Q: The target is single-stranded DNA-binding protein from Cellulosilyticum.

Target sequence: MNQVNLMGNVTRDLELKESATHHKYVQFVLAVNPIGSKDRSADFINMVAFGTQAERLSSYVQKGTKLAVSGHLASESYVNKDGAQRTSTNVVIETFELVGKNKSKVKEEAVEA

Starting nanobody, numbered sequentially: QVQLVESGGGLVQAGGSLRLACIASGRGFSTYDMAWFRQAPGKEREFVAAIRARDGNTYYGESVKGRFTISRDNAKNTVYLQMNRLKPEDTAVYFCAAFKLEGDFHLRLFAIDFWGQGTQVTVSS

Predicted starting complex, target first:
């Protein structure tokens, strides 16, 4: 069983990326506050989404947007500009919801799942 | 759709050289960024080298820098890996890969669309 549920804020604007076969993906970091903590420390969780979810996220989500996310952990490898190969653990987004503070503003920024 | 076929693998003594080739079939080879990866038994697939389509810039993994050279010939739809000063640690199956990057070189392995089936390179001491 591999399931993750998180709520947090997006730390930067998203950039939709595309593979050679036009598979779409987006990667970003979600800032998640520890339960019961009032300090300003957050956990920074690597997030990835593919296909339709990546398109919807890139269209409707910006820096500071609050998300409720359901997904699973996956390990991924990447190569940086120096040729160094690194591994990271990401949450692969399966579903998400925008968490709004004001219903009139939510209409303009929110995406129905 | 691109299909990739590697060749040129074999057995070589330490210190020797091999030249691998990867022939692409399908449309648009000249627009694809190309890379070589390798995988030894029981290990994860390791980046070896890449060459960008747009500017011809090359990138090398830490363990092969200075010994291996990647090049491409768009007229022949072929990417090459010249491997010099081979070590037993270079023993692996070598895979050709094709992808398209936007912007600077930052390659997510999950974003690689096409892989060859691999060619075995064995370096004896």
């Amino acid at each position: 069983m591999n399931q993750v549920n998180l709520m947090g804020n997006v730390t930067r604007d998203l950039e939709l990326k595309e593979s050679a076969t036009h598979h779409k993906y987006v990667q970003f970091v979600l800032a998640v506050n520890p339960i019961g903590s009032k300090d300003r420390s957050a956990d920074f969780i690597n997030m990835v989404a593919f296909g339709t979810q990546a398109e919807r996220l890139s269209s409707y989500v910006q820096k500071g947007t609050k998300l409720a996310v359901s997904g699973h952990l996956a390990s991924e490898s990447y190569v940086n500009k120096d040729g160094a190969q690194r591994t990271s653990t990401n949450v692969v987004i399966e579903t998400f919801e925008l968490v709004g503070k004001n219903k009139s503003k939510v209409k303009e920024e929110a995406v129905e799942a | 759709q691109v299909q990739l076929v590697e060749s040129g693998g074999g057995l070589v003594q330490a210190g020797g050289s091999l030249r691998l080739a990867c022939i692409a079939s399908g449309r648009g080879f000249s627009t694809y960024d190309m890379a070589w990866f390798r995988q030894a038994p029981g290990k994860e697939r390791e980046f070896v080298a890449a060459i960008r389509a747009r500017d011809g810039n090359t990138y090398y993994g830490e363990s092969v820098k200075g010994r291996f050279t990647i090049s491409r010939d768009n007229a022949k739809n072929t990417v090459y890996l010249q491997m010099n000063r081979l070590k037993p640690e270079d023993t692996a199956v070598y895979f050709c890969a094709a992808f398209k990057l936007e912007g600077d070189f930052h390659l997510r392995l999950f974003a690689i669309d096409f892989w060859g089936q691999g060619t075995q390179v064995t370096v004896s001491s």

A: All structures and binding effects discussed here are computed predictions, not measurements.

Q: What does F105L/L107V/D113R, in the binder's CDR3 loop, do?

A: It is expected to hurt. Binder Asp113 hydrogen-bonds to target Ser19, Thr21 and the Ala20 backbone, whereas arginine only rests against Glu18 and Ser19. That loss probably outweighs a new backbone bond from Leu105 to target Lys81.

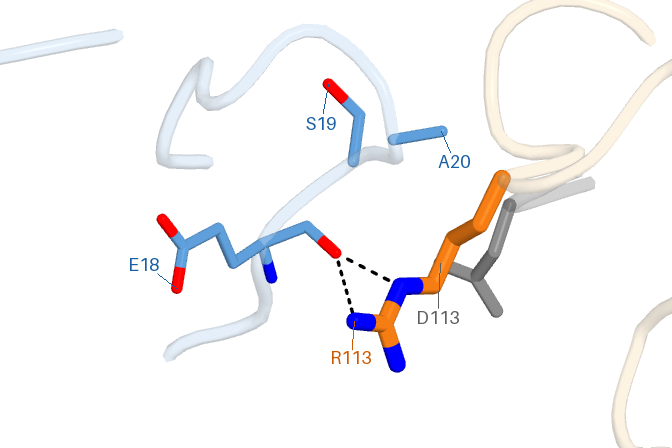
D113R near target Glu18, Ser19 and Ala20, with the old binder overlaid on the new pose (old side chain gray, new orange, target blue). These views use one predicted model apiece and draw its polar contacts as dashes; the description keeps to bonds found in a majority of the models.

Q: What about F105V/L109S?

A: This mutant is predicted to bind far more weakly, with no reliable placement on the target. In the parent sequence, Phe105 touches target Val79 and Asn80, and Leu109 lies against target Ser77 and Tyr78. Smaller side chains may cover that strand too poorly.

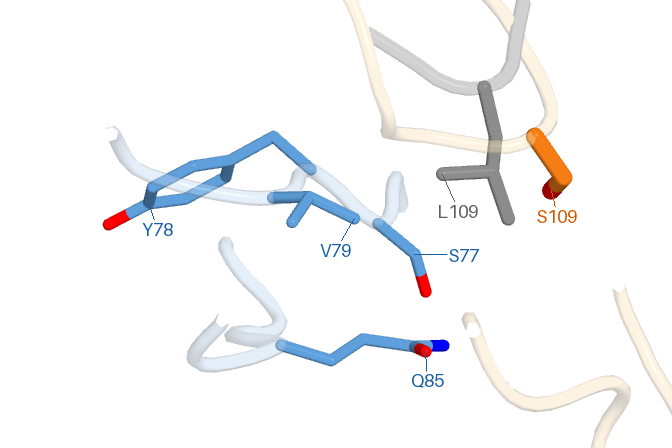
L109S overlaid on the parent pose, beside target Ser77 and Tyr78.

Q: And K100H/F105M/R108K?

A: It is predicted to be deleterious. Binder Lys108 keeps arginine's hydrogen bond to target Gln27 but loses the salt bridge to Glu76. His100 still meets target Ala20, and Met105 trades target Asn80 for Lys81. No one substitution can be singled out.

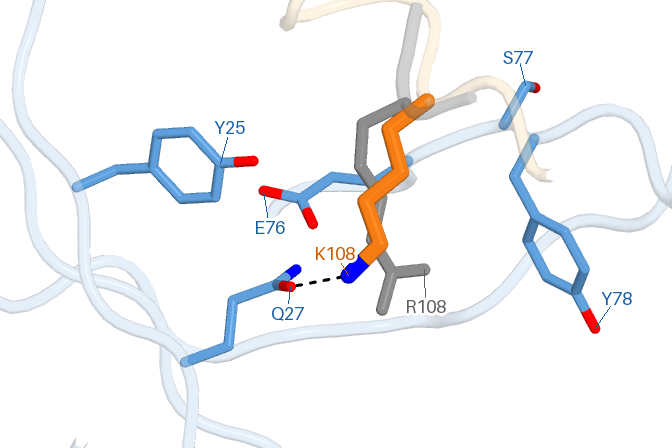
R108K with target Gln27, Glu76 and Tyr78.

Q: How does Y59F/L109P fare?

A: It is expected to hurt greatly, and no dependable complex emerges. Binder Tyr59, in CDR2, only grazes target Lys81, so proline is the likelier cause. Leu109 makes a backbone hydrogen bond with target Ser77, and proline, lacking an amide hydrogen, suits strand pairing poorly.

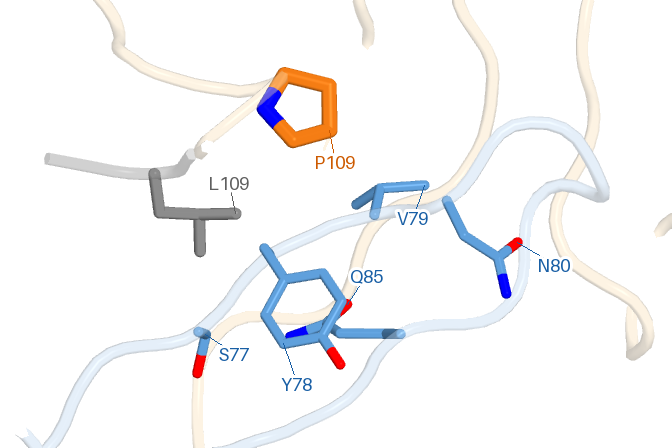
L109P overlaid on the parent pose, near target Ser77, Tyr78 and Val79.

Q: What happens with L109P/F110R?

A: Much weaker binding is predicted, with the pose uncertain. Alongside the proline, a charged side chain replaces binder Phe110, whose ring nestles among target Tyr25, Gln27, Val48, Phe50 and Glu76. Either could disrupt the interface.

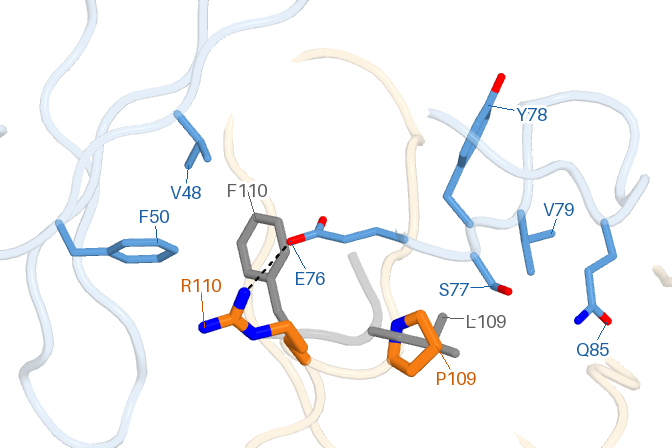
L109P/F110R with target Val48, Phe50, Glu76 and Ser77.

Q: What comes of H106Y/L107V?

A: It is predicted to be neutral, so the parent sequence is still the starting one. Binder Tyr106 keeps histidine's contact with target Tyr78 and adds Asn80. Val107 preserves the bond to target Val79, which runs between backbones and so plausibly tolerates the swap.

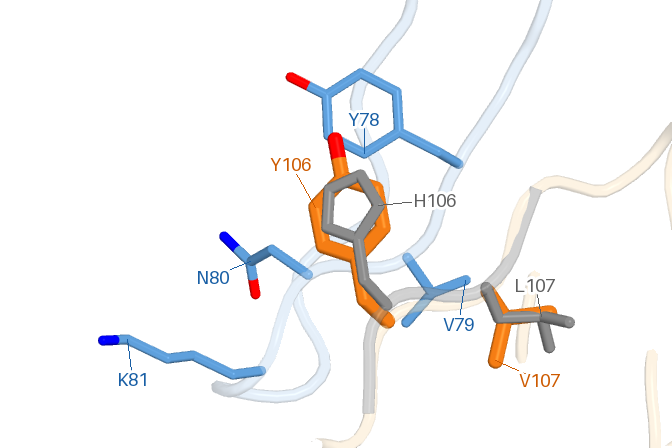
H106Y/L107V with target Tyr78, Val79 and Asn80.

Q: And F105P/R108K/F114H?

A: This mutant is predicted to be strongly deleterious and cannot be placed reliably. It alters binder residues that contact target Val79, Glu76 and Thr21, respectively. Proline might distort the loop, but the cause is unresolved.

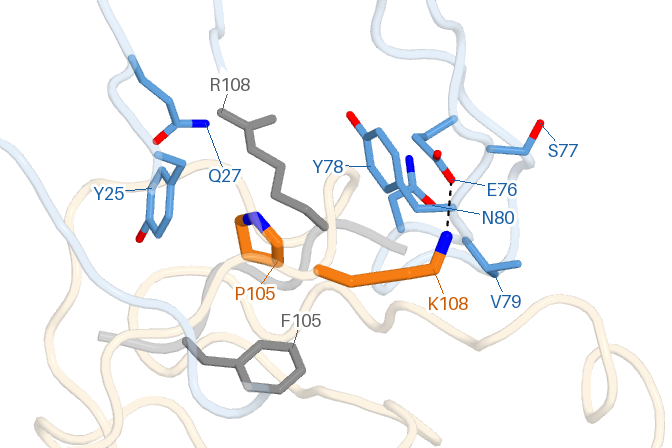
F105P and R108K with target Gln27, Glu76, Val79 and Asn80.

Q: What does R108P/L109Y do?

A: It is predicted to bind far more tightly and becomes the parent sequence. Binder Tyr109 retains leucine's backbone bond and packing along target Ser77 and Tyr78, while also reaching target Gln85 to pack and hydrogen-bond. Pro108 makes little contact, giving up the bond to target Gln27 and the Glu76 salt bridge, so those appear dispensable here. Tyrosine's reach and polar tip may explain the gain, though proline could also stiffen the loop favorably.

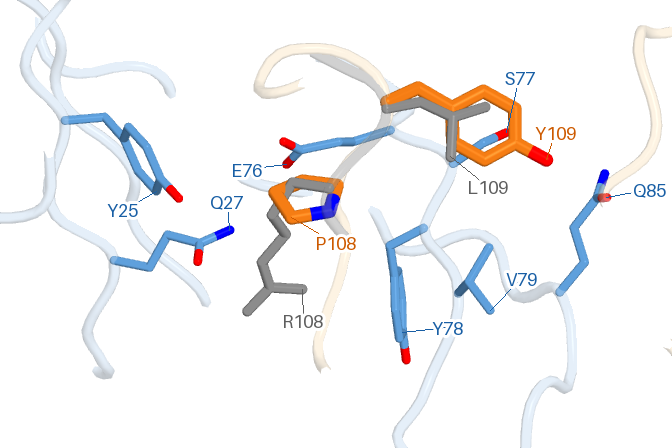
R108P/L109Y with target Gln27, Glu76, Ser77, Tyr78 and Gln85.

Q: From there, what about P108L/Y109F/D113G?

A: It is expected to hurt badly, leaving no trustworthy pose. The binder loses proline's rigidity, the tyrosine hydroxyl that can bond to target Gln85, and the aspartate that engages target Ser19 and Thr21. Any of these could matter.

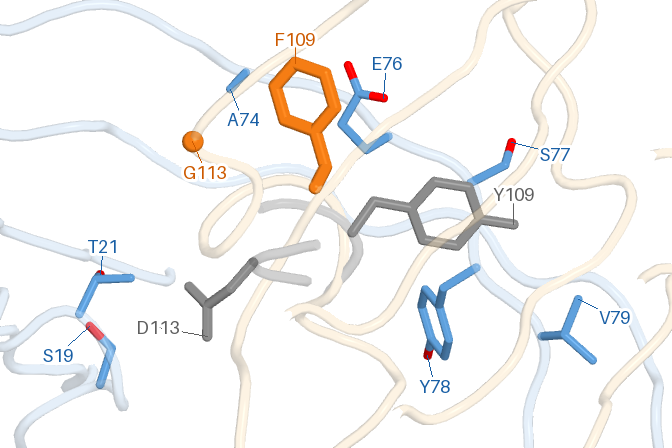
Y109F and D113G with target Ser19, Thr21, Ser77 and Tyr78.

Q: How about F99N/L107Y/D113T?

A: The mutant is predicted to bind much more weakly, and its position is unsettled. Binder Phe99 only brushes target Ala20, though it may support the loop. Tyr107 could crowd the pairing with target Val79, and Thr113 lacks aspartate's carboxylate.

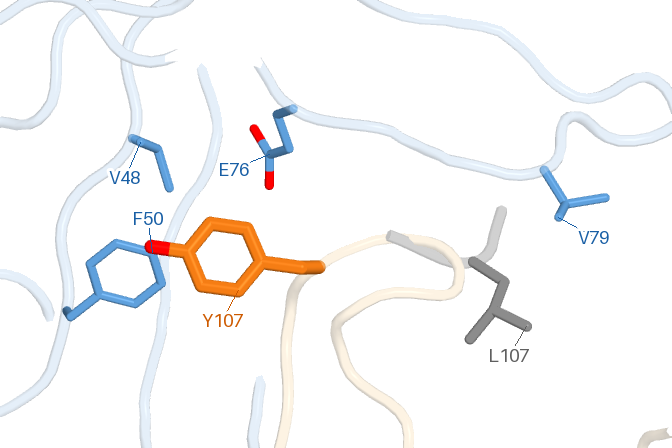
L107Y overlaid on the parent pose, with target Val48, Phe50, Glu76 and Val79.

Q: What is the prediction for F105W/P108H?

A: The pair is predicted to be highly deleterious, without a convincing bound arrangement. In the parent sequence, Phe105 sits on target Val79 and shares a backbone bond with Lys81. Tryptophan may be too bulky there, or His108 may reshape the loop.

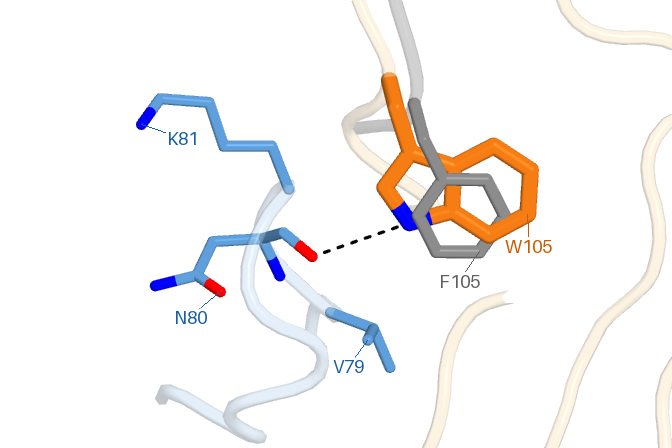
F105W with target Val79, Asn80 and Lys81.

Q: And K100R/F110R?

A: It is expected to hurt severely. Binder Arg110 gains a salt bridge to target Glu76 but abandons Gln27, Val48 and Phe50, while Arg100 loses lysine's contact with target Ala20. Binder Ala111 also leaves target Tyr25, and Asp113 loses its bond to the target Thr21 backbone. A charge pair seems a poor exchange for aromatic packing, although both substitutions may contribute.

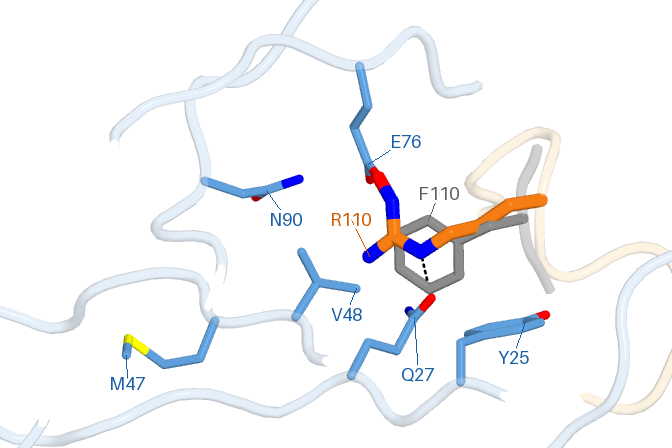
F110R near target Tyr25, Val48 and Glu76, with the old binder overlaid on the new pose.

Q: What does L107V/A111V/F114I do?

A: It is predicted to be beneficial and is carried forward as the parent sequence. Each position keeps its target partner: Val107 bonds to the Val79 backbone, Val111 touches Tyr25, and Ile114 touches Thr21. Binder Asp113 actually loses its contacts with target Ala20, so the contacts do not explain the gain. Beta-branched residues might favor an extended loop shape.

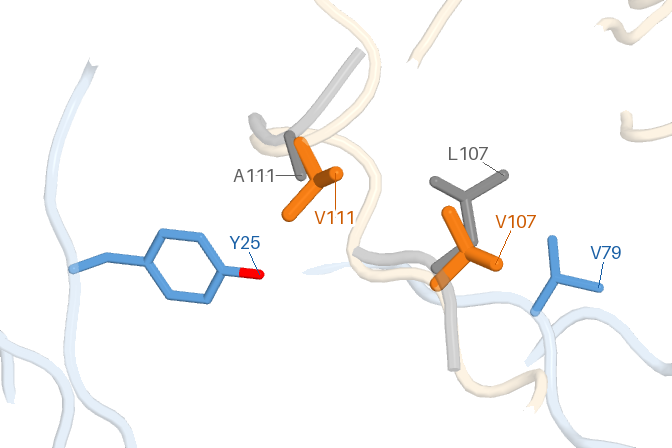
L107V and A111V with target Tyr25 and Val79.

Q: How does Y59K/K100R/F110G compare?

A: Far weaker binding is predicted, with no well-defined complex. Glycine removes the binder ring that covers target Tyr25, Val48 and Phe50. That is the likeliest cause, though the other substitutions, near target Lys81 and Ala20, cannot be excluded.

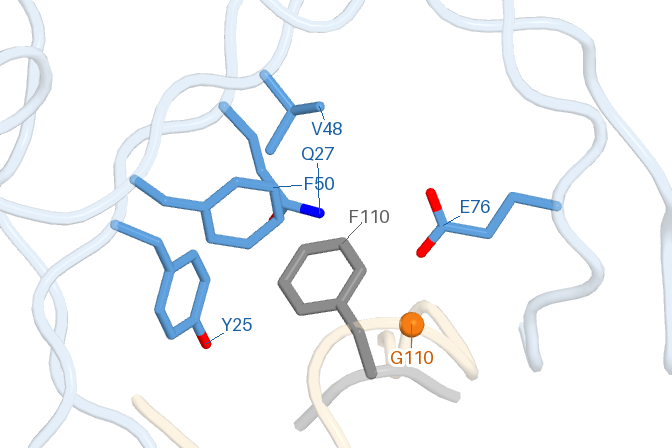
F110G with target Tyr25, Val48 and Phe50.

Q: What about V111G/D113T?

A: It is expected to hurt considerably, and the binding geometry is unclear. Glycine strips away the binder side chain resting on target Tyr25. Threonine, although polar, may not reproduce Asp113's hydrogen bonds to target Ser19 and Thr21.

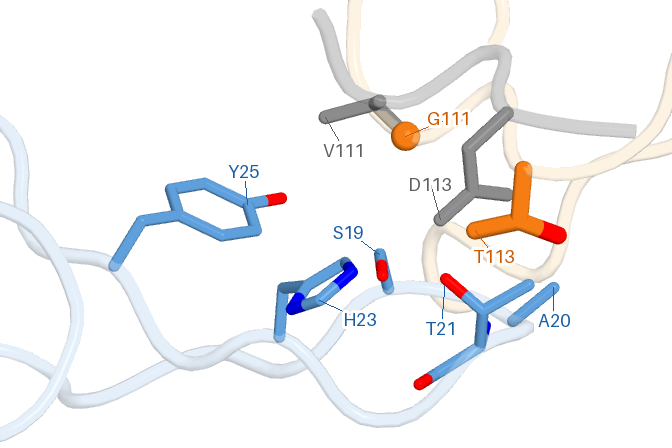
V111G/D113T overlaid on the parent pose, near target Ser19, Thr21 and Tyr25.

Q: And F110P/D113E?

A: This mutant is predicted to be very deleterious and finds no credible pose. Glutamate keeps the binder's charge but may overshoot target Ser19 and Thr21. Since proline also removes the Phe110 ring, glutamate's own effect is unknown.

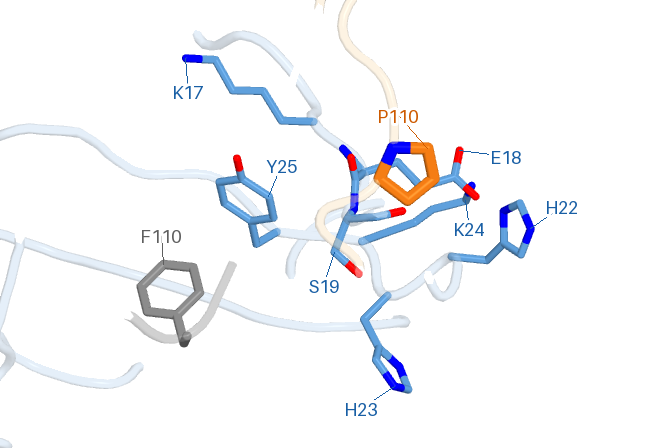
F110P overlaid on the parent pose, with target Ser19, His23 and Tyr25.

Q: What happens with F105E/Y109F/D113W?

A: It is predicted to bind far more weakly, with no dependable placement. Binder Glu105 brings charge to a position facing hydrophobic target Val79, Phe109 lacks the hydroxyl for target Gln85, and Trp113 replaces a compact hydrogen-bond acceptor with a large ring. Their effects cannot be separated.

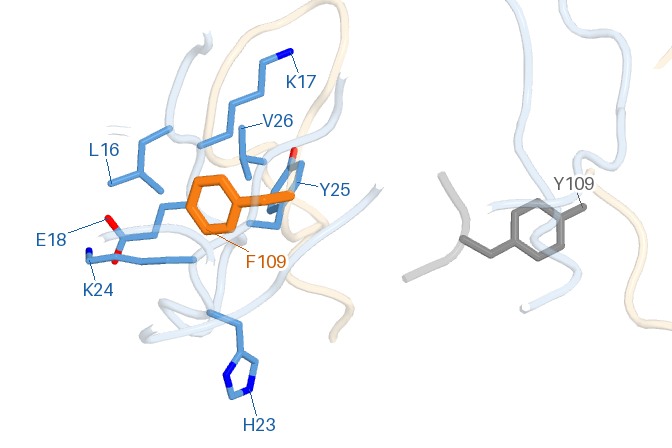
Y109F overlaid on the parent pose, with target Lys17, His23 and Tyr25.

Q: Which design comes out best overall?

A: The one carrying L107V/R108P/L109Y/A111V/F114I. It is predicted to bind far more tightly than the starting nanobody, with a confidently modelled interface.

Final sequence: QVQLVESGGGLVQAGGSLRLACIASGRGFSTYDMAWFRQAPGKEREFVAAIRARDGNTYYGESVKGRFTISRDNAKNTVYLQMNRLKPEDTAVYFCAAFKLEGDFHVPYFVIDIWGQGTQVTVSS

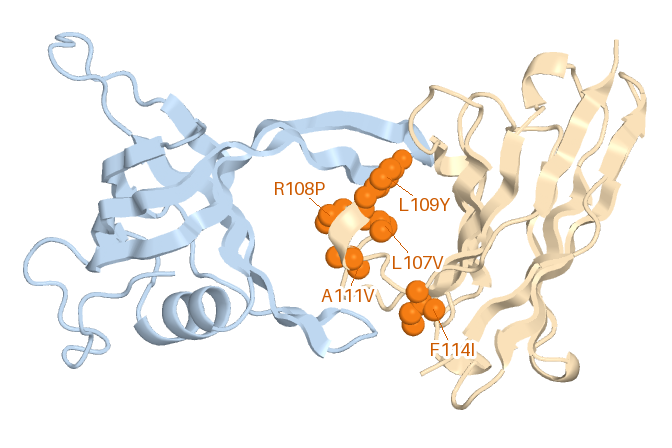
The whole final complex, target pale blue and binder pale orange, with side chains that differ from the start as orange spheres.

Q: What does this target want from a binder?

A: The predictions favor a CDR3 that pairs with the target's backbone, through binder positions 105, 107 and 109 opposite target Lys81, Val79 and Ser77. The binder's framework residues Arg45 and Phe47 add support around target Gln85.

For side chains, they favor an aromatic Phe110 on the target patch of Tyr25, Val48 and Phe50, and a short acidic Asp113 bonding to target Ser19 and Thr21. Tyr109, together with Pro108, supplies a ring with a polar tip that reaches target Gln85. Hydrophobic Phe105, Val111 and Ile114 suit target Val79, Tyr25 and Thr21, respectively.

They disfavor mutants that replace binder Phe110 or Asp113, or put serine or proline at 109. Every mutant combines substitutions, so these preferences at individual positions remain inferences.